The target is a regulatory protein from Actinomycetes.

Target sequence: MKSSRDRTWSVGEVAERFDLPTNVLRHWESVGLLRPERDSAGRRRYAHDDIARVAAIQRNKDAGMTLDQIGVLLDADSPERHAVLQAHLDDLDRRMEQMRISREMTEHAFNCKAHDISACPRFQQHVSDLMAAFE

Starting minibinder sequence: NFVEKIKATVVDIYEDISDFLYDLRWYMKKFFKALGDPELMKKVAAAIKKLIDDLKEAHDELYKELNELEEALNN

Here is the predicted structure of the unmutated complex.
């Protein structure tokens, strides 16, 4: 009986596990993010480390990183790694602030009795604040 | 050489057909899940899985024959 670390999977099995079509994995291979080995019948086989790499790519893609940035991040020896991480942290902070503002506006709209958001005082204040920034 | 080209072509064709079947299975599962028909979803997914498994076995047999041919020609 082989241990779970010795087992390999096909492109199709991995795609199914991650709820993706296979062309996504083929694309990640074509851009150099994945390099699965071939078995004795010439087929691509994903080992444990390949699965972990797929999971890491998916996680960072869901976090908003581009495939180029992910490639730099996954290369432990890249001199650009710290700069990519810093840029991503800055982007995350920006998006979190946008989400906080969106949540606040939605909450005010949900509680607003005017039935028309254009008449809601909290929305009017937000528009006023935005207009001040244009100056 | 010629047998190496045939083997590479056979693998490419197999992987393309296998990927197509997996993607078909993936799309069909989402389609029938959206329709709210989990029994038909299971049945279609199982049928496609059987095709995938049968294709794999056929490829293994073909590739084995090609390896034997290559060995015979290189004696």
């Amino acid at each position: 009986m082989k241990s779970s670390r010795d087992r390999t999977w096909s492109v199709g099995e991995v795609a199914e596990r991650f709820d993706l079509p296979t062309n996504v994995l083929r694309h990640w291979e074509s851009v150099g993010l994945l390099r699965p080995e071939r078995d004795s019948a010439g087929r691509r086989r994903y080992a444990h480390d390949d699965i972990a790499r797929v999971a890491a790519i998916q996680r960072n893609k869901d976090a908003g990183m581009t495939l180029d940035q992910i490639g730099v991040l996954l290369d432990a020896d890249s001199p650009e790694r710290h700069a990519v991480l810093q840029a991503h942290l800055d982007d995350l902070d920006r998006r979190m602030e946008q989400m906080r503002i969106s949540r606040e506006m939605t909450e005010h709209a949900f509680n607003c009795k005017a039935h028309d958001i254009s008449a809601c005082p909290r929305f009017q204040q937000h528009v006023s604040d935005l207009m001040a920034a244009f100056e | 050489n010629f047998v190496e080209k045939i083997k590479a072509t056979v693998v490419d064709i197999y992987e393309d057909i296998s990927d197509f079947l997996y993607d078909l299975r993936w799309y069909m599962k989402k389609f029938f899940k959206a329709l709210g028909d989990p029994e038909l979803m299971k049945k279609v997914a199982a049928a496609i899985k059987k095709l995938i498994d049968d294709l794999k076995e056929a490829h293994d047999e073909l590739y084995k024959e090609l390896n034997e041919l290559e060995e015979a020609l290189n004696n």

All structures and changes in binding described here are computed predictions, not laboratory measurements.

## Mutant 1: V11Q

V11Q is predicted to make the binder hold the target far worse than the starting design, which serves as the template until a mutant outranks it. Binder V11, on helix 1, rests against target G42. With glutamine there is no reliable docking, perhaps because a longer side chain does not fit so near the target's backbone. Valine stays.

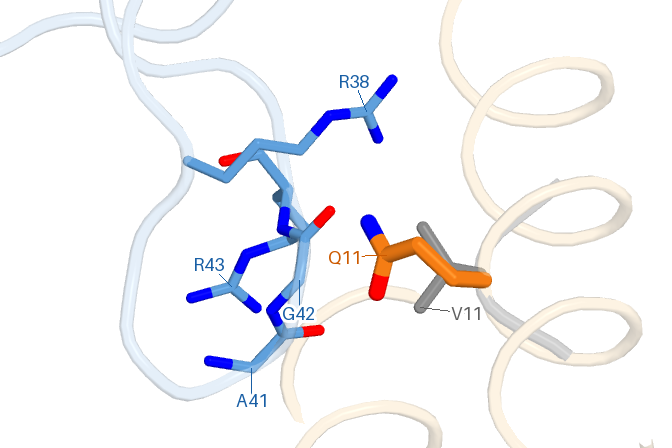
V11Q laid onto the earlier design's pose, with the old side chain gray, the new one orange and target R38, A41, G42 and R43 blue. These views use one predicted model apiece and draw its polar contacts as dashes; the text follows the consensus of the predictions, so the two can differ.

## Mutant 2: Y14F+Y22P

For Y14F+Y22P, the computed effect on binding is strongly unfavorable, and the template is unchanged. On helix 1, binder Y14 lies against target R43, and Y22 against target G12 and E13. The mutant cannot be placed with confidence. Proline tends to disrupt a helix, but its effect is not separated from the loss of the Y14 hydroxyl.

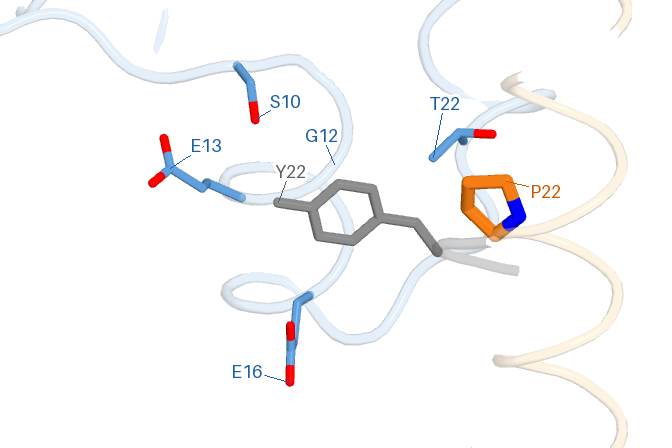
Y22P with target S10, G12, E13, E16 and T22.

## Mutant 3: D19Q+E65K

D19Q+E65K is classed as affinity-enhancing in the prediction and becomes the template. Binder D19, on helix 1, touches target T22 and forms a salt bridge with target R26. Glutamine trades the bridge for a hydrogen bond and fits against target V11, T22 and R26, while binder K29 loses its bridge to target E16. Position 65, on helix 2, has no stable target contact before or after. The contacts point to Q19, although neither replacement is tested alone.

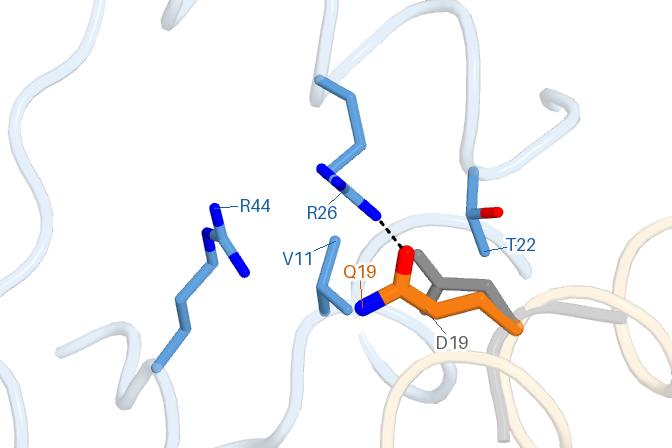
D19Q with target V11, T22, R26 and R44.

## Mutant 4: R25V

All told, R25V is expected to bind more weakly than the template and is dropped. Binder R25, on helix 1, pairs with target E16, whereas the short, uncharged valine makes no lasting contact. Binder K29 regains its salt bridge to that glutamate, which apparently does not make up for the arginine.

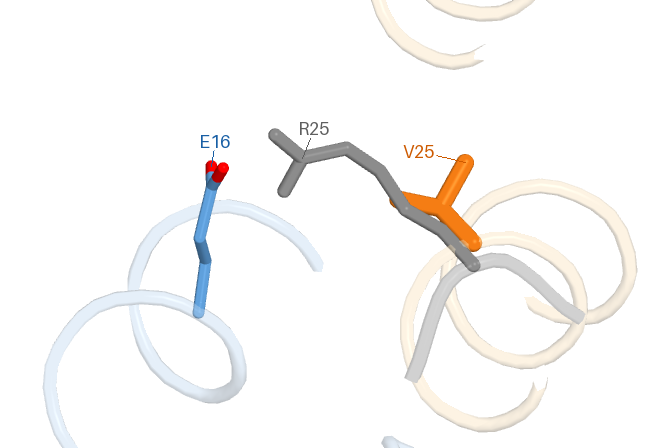
R25V with target E16.

## Mutant 5: Q19W

With Q19W, the predicted strength of binding shrinks sharply, so glutamine stays. Tryptophan still touches target V11, T22 and R26 and also reaches R44, but the hydrogen bond to R26 is gone. Binder W26 also loses its bond to the backbone of target D19. The large ring may unsettle the fit, though the contacts do not fully explain so large a drop.

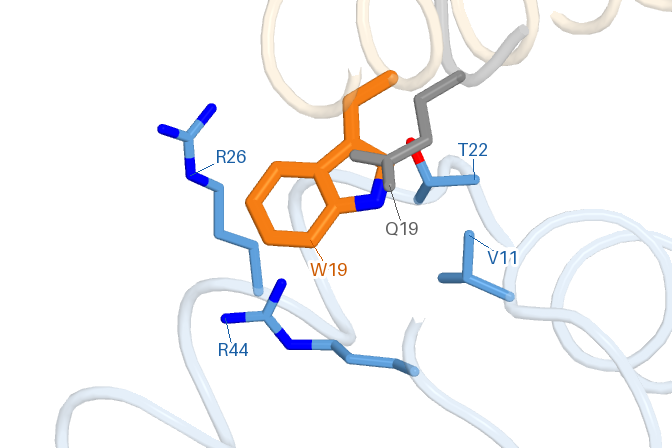
Q19W with target V11, T22, R26 and R44.

## Mutant 6: Y22M+K30L

Y22M+K30L is expected to bind far less avidly than the template and is set aside. Binder Y22 covers target G12, E16 and T22, and K30, further along helix 1, forms a salt bridge with target D19. The mutant has no dependable binding position. It gives up an aromatic ring and a positive charge together, and either loss could be responsible.

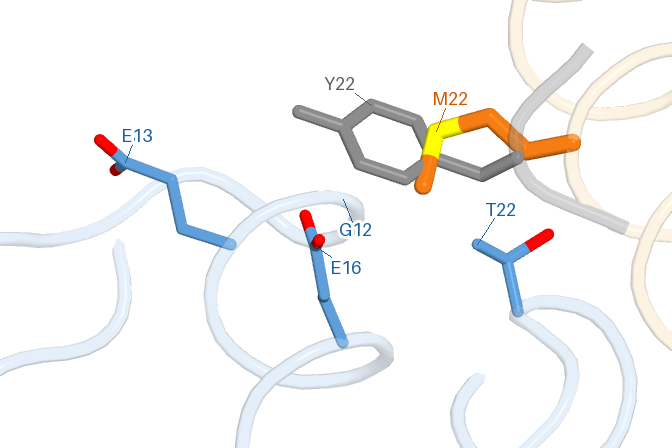
Y22M with target G12, E13, E16 and T22.

## Mutant 7: Y14Q+Y27M

Y14Q+Y27M makes modelled binding far worse, and both helix 1 tyrosines stay. Binder Y14 leans on target R43, while Y27 only grazes target P21 and N23. No trustworthy complex emerges for the mutant. The fuller contact of Y14 makes its loss the likelier cause, though this pair alone cannot show it.

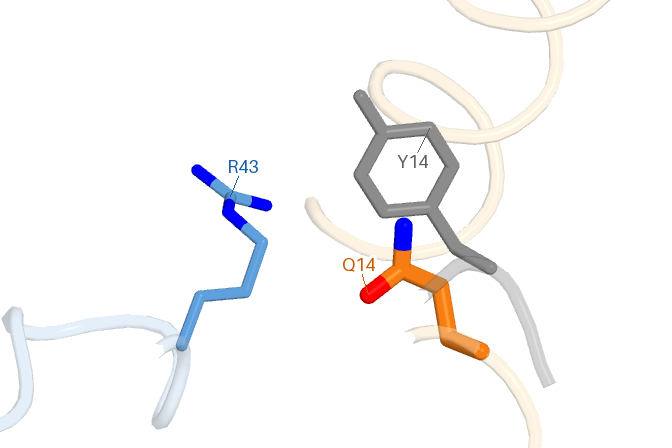
Y14Q with target R43.

## Mutant 8: E15Q

The predicted effect of E15Q on binding is about neutral, and the template keeps glutamate. Binder E15, on helix 1, touches target R43, hydrogen-bonds to the backbone of target R44 and forms a salt bridge with its side chain. Glutamine preserves all but the bridge, suggesting that the charge is dispensable in this template.

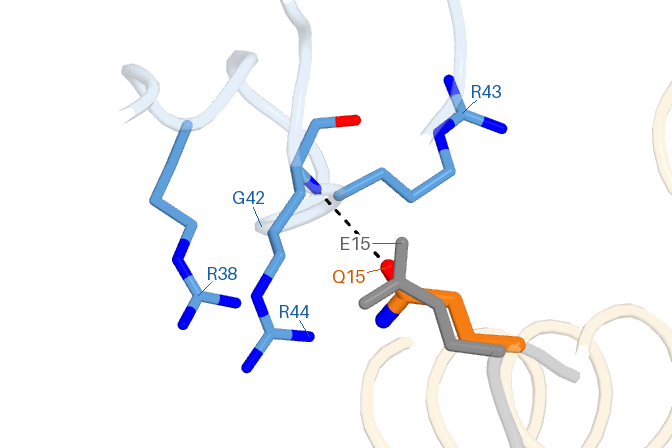
E15Q with target R38, G42, R43 and R44.

## Mutant 9: Q19L+W26Y

Q19L+W26Y is predicted to be strongly affinity-reducing and is not kept. Binder Q19 hydrogen-bonds to target R26. Binder W26, on helix 1, lies across target loop residues D19, L20 and P21, bonding to the side chain and backbone of that aspartate. The mutant does not dock convincingly. Leucine has no polar group and tyrosine lacks the indole NH, so lost hydrogen bonds at either site may contribute.

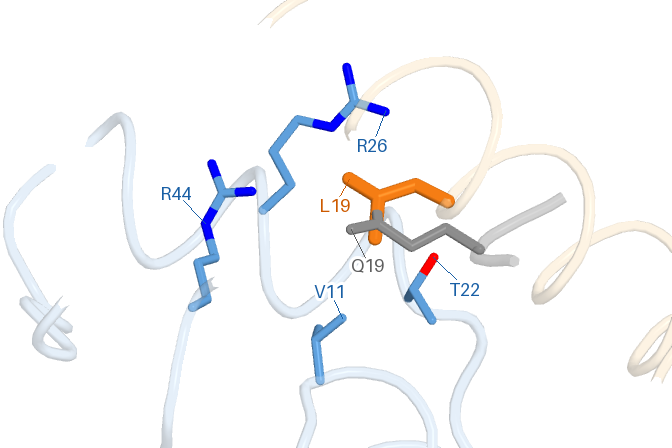
Q19L with target V11, T22, R26 and R44.

## Mutant 10: Y14N

Overall, Y14N is computed to bind far more weakly, so tyrosine stays. The binder loses the ring that lies against target R43, and its placement becomes uncertain. This lone replacement shows that position 14 matters, probably because an aromatic face supports an arginine as a small amide cannot.

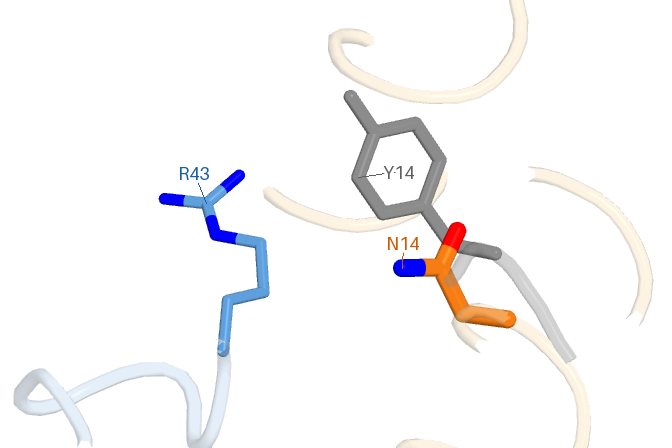
Y14N with target R43.

## Mutant 11: V11T

With V11T, the predicted strength of binding grows, and this mutant becomes the template. Binder V11 touches target A41 and R43. Threonine sits against target G42 and R43 and adds a hydrogen bond to the A41 backbone, while binder D12 gains a salt bridge to target R38. Threonine likely suits the site by offering a hydroxyl at about the size of valine.

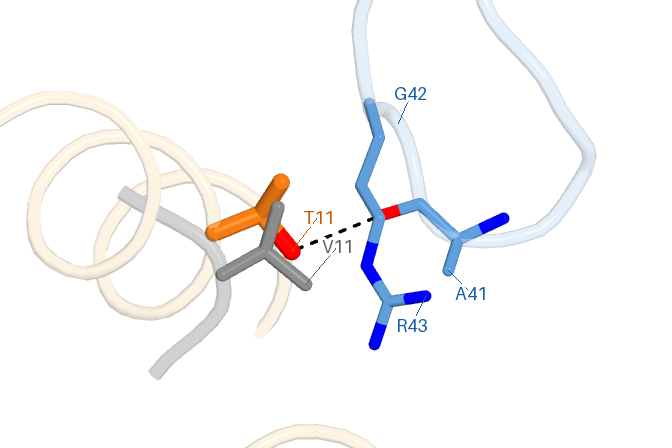
V11T with target A41, G42 and R43.

## Mutant 12: T11W

T11W is expected to bind much less avidly than the template, and threonine stays. The replacement removes the hydroxyl available to the backbone of target A41, and no credible docking remains. As with glutamine here, the likely problem is too much side chain for the space beside target G42.

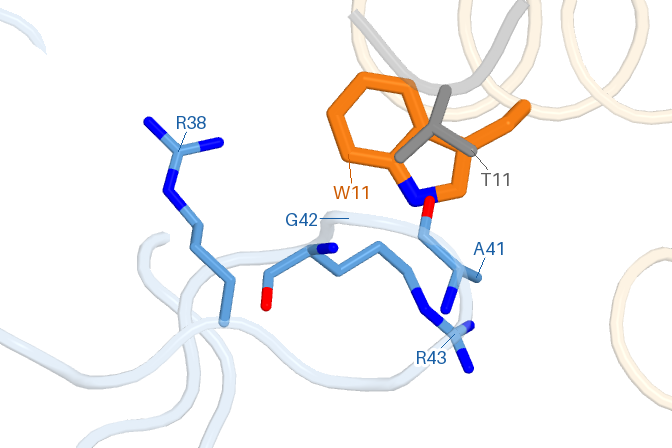
T11W with target R38, A41, G42 and R43.

## Mutant 13: D16E

D16E leaves predicted binding about the same and is not adopted. At this helix 1 position, aspartate and glutamate both form a salt bridge with target R26. The flexible arginine can presumably accommodate the extra methylene group.

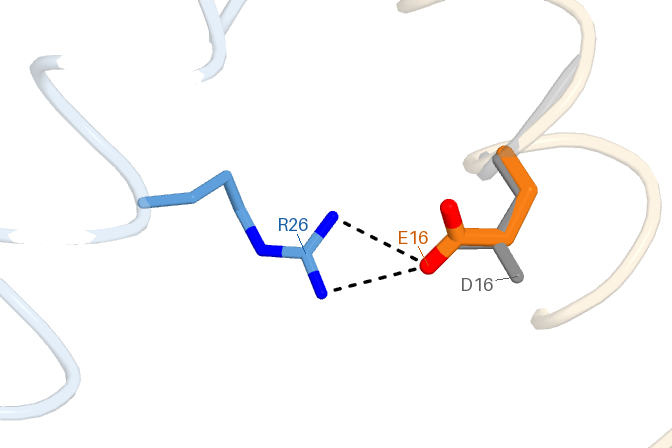
D16E with target R26.

## Mutant 14: Y27F+K56R

For Y27F+K56R, the computed call on binding is roughly neutral, and the template stands. Binder Y27 just brushes target P21, and phenylalanine has no consistent contact. On helix 2, binder K56 sits near the similarly charged target R43, and arginine keeps that charge while making only marginal contact. Neither position seems to contribute much here.

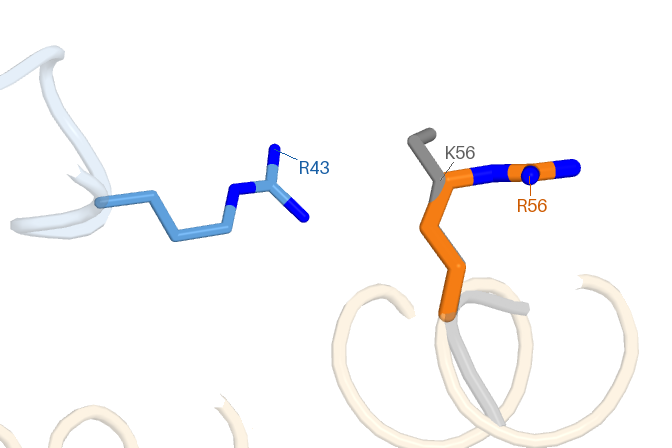
K56R with target R43.

## Mutant 15: T11Q+W26M

The prediction classes T11Q+W26M as strongly affinity-reducing, and it is discarded. Binder T11 bonds to the backbone of target A41, and binder W26 covers the target loop from D19 to P21. The mutant finds no well-defined position. Glutamine at 11 is damaging by itself in mutant 1, so this result says little about methionine at 26.

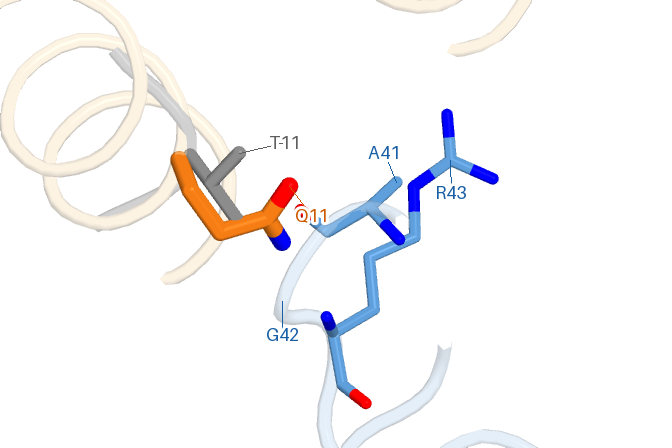
T11Q laid onto the earlier design's pose, with target A41, G42 and R43.

## Mutant 16: E15Q+R25I

All told, E15Q+R25I is predicted to bind far more weakly and is not carried forward. Binder Q15 still touches target R43 and bonds to the R44 backbone, but lacks the glutamate's salt bridges to target R38 and R44. Isoleucine at 25 loses the bridge to target E16, which binder K49 picks up, and binder D12 parts from target R38. The earlier single mutants suggest that losing R25 is costly, but the charge at 15 may also matter more in this template.

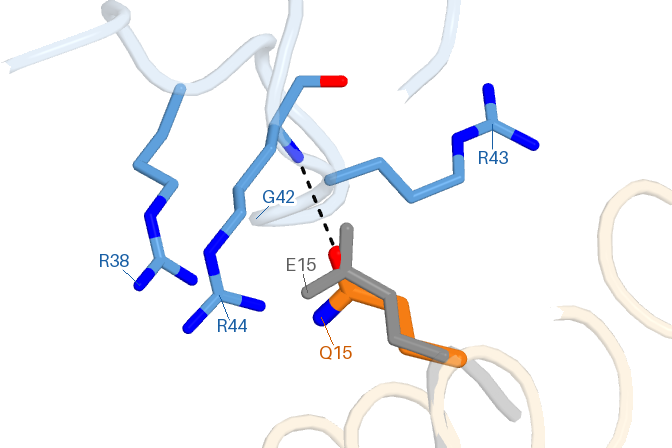
E15Q with target R38, G42, R43 and R44.

## Mutant 17: W26R+Y63F

With W26R+Y63F, the modelled strength of binding falls steeply, and the template is retained. Arginine at binder position 26 leaves the target's D19 to P21 loop and pairs with target E16. On helix 2, binder F63 lies against target S40, A41 and G42 without the tyrosine's hydrogen bond to the S40 backbone. The whole binder shifts, and its D12 and E15 lose their bridges to target R38. Either replacement could drive the shift.

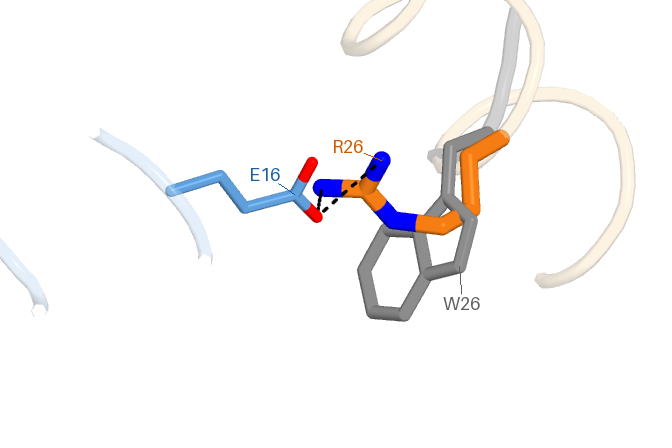
W26R with target E16, the old binder laid onto the new pose.

## Mutant 18: Y22W+W26Y

Y22W+W26Y is expected to bind more avidly than the template and takes its place. Binder Y22 touches only target G12 in the outgoing template, whereas tryptophan spreads over target G12, E13, E16 and T22. Binder Y26 still covers target D19, L20 and P21, though without the hydrogen bonds to D19. Binder Y27 settles against target P21, and binder D12 loses its bridge to target R38. Broader contact at 22 plausibly outweighs the losses, but the gain belongs to the pair.

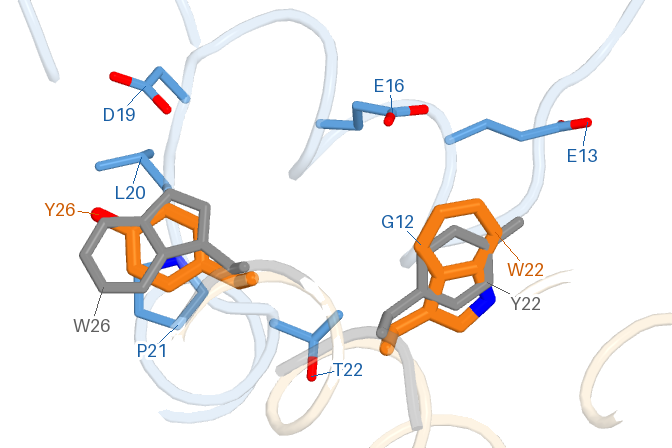
Y22W+W26Y with target G12, E13, E16, D19, L20, P21 and T22.

## Mutant 19: Q19F+Y27L

Q19F+Y27L makes little difference to predicted binding, so the template stays. Phenylalanine gives up the hydrogen bonds of binder Q19 to target T22 and R26 and rests against target V11, T22 and R26. Leucine at 27 loses the contact with target P21. Added nonpolar contact at 19 may offset these losses.

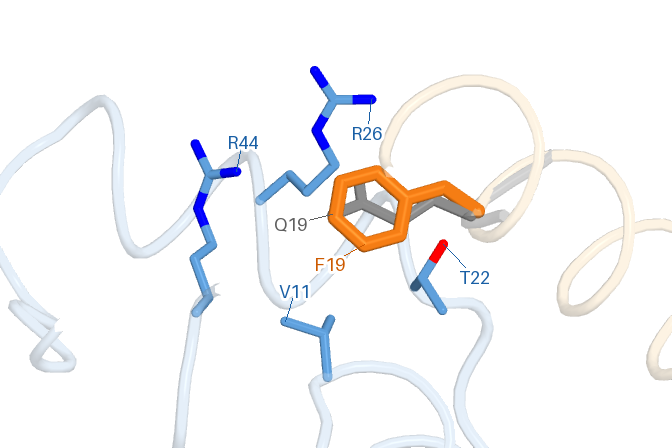
Q19F with target V11, T22, R26 and R44.

## Final design

The best design is mutant 18, which carries V11T+D19Q+Y22W+W26Y+E65K relative to the start. It ranks far above the starting design in predicted binding, and its interface is modelled with confidence.

Final sequence: NFVEKIKATVTDIYEDISQFLWDLRYYMKKFFKALGDPELMKKVAAAIKKLIDDLKEAHDELYKKLNELEEALNN

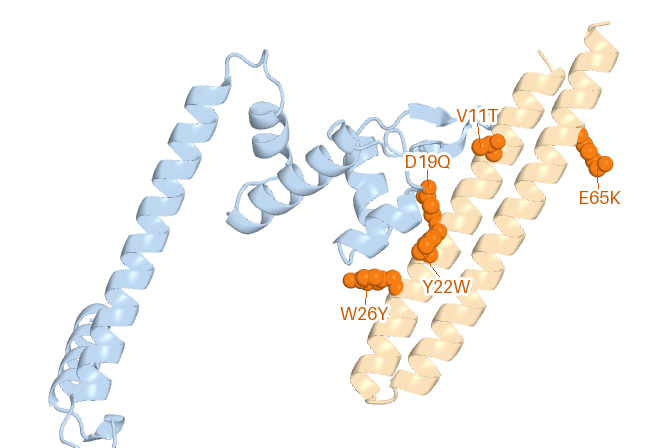
The whole final complex, with the target pale blue, the binder pale orange and the side chains that differ from the start as orange spheres.

## What the target wants

The predictions favor an interface carried mainly by binder helix 1. Facing target A41 to R44, they favor a small side chain at 11, preferably threonine, and tyrosine at 14. Position 15 suits a residue that bonds to the target R44 backbone, with glutamate the safer choice. Near target T22 and R26, either acid serves at 16, and glutamine does well at 19, where phenylalanine is tolerated alongside Y27L.

Further along, the favored arrangement is tryptophan at 22 over the target's G12 to E16 stretch, paired with tyrosine at 26 over its D19 to P21 loop. Binder R25, K29 and K30 complement target E16 and D19, although only R25 is tested alone. Binder D23 hydrogen-bonds to target T22 and N23, and on helix 2, H59 and D60 engage target R43 while Y63 meets target S40 and A41. Their importance is inferred from contacts alone. Binder positions 27 and 56 appear more forgiving.

The predictions argue against long or bulky side chains at binder position 11, amides at 14, tryptophan at 19 and branched nonpolar residues at 25. Proline or methionine at 22, and methionine or arginine at 26, also look risky, though they appear only in double mutants.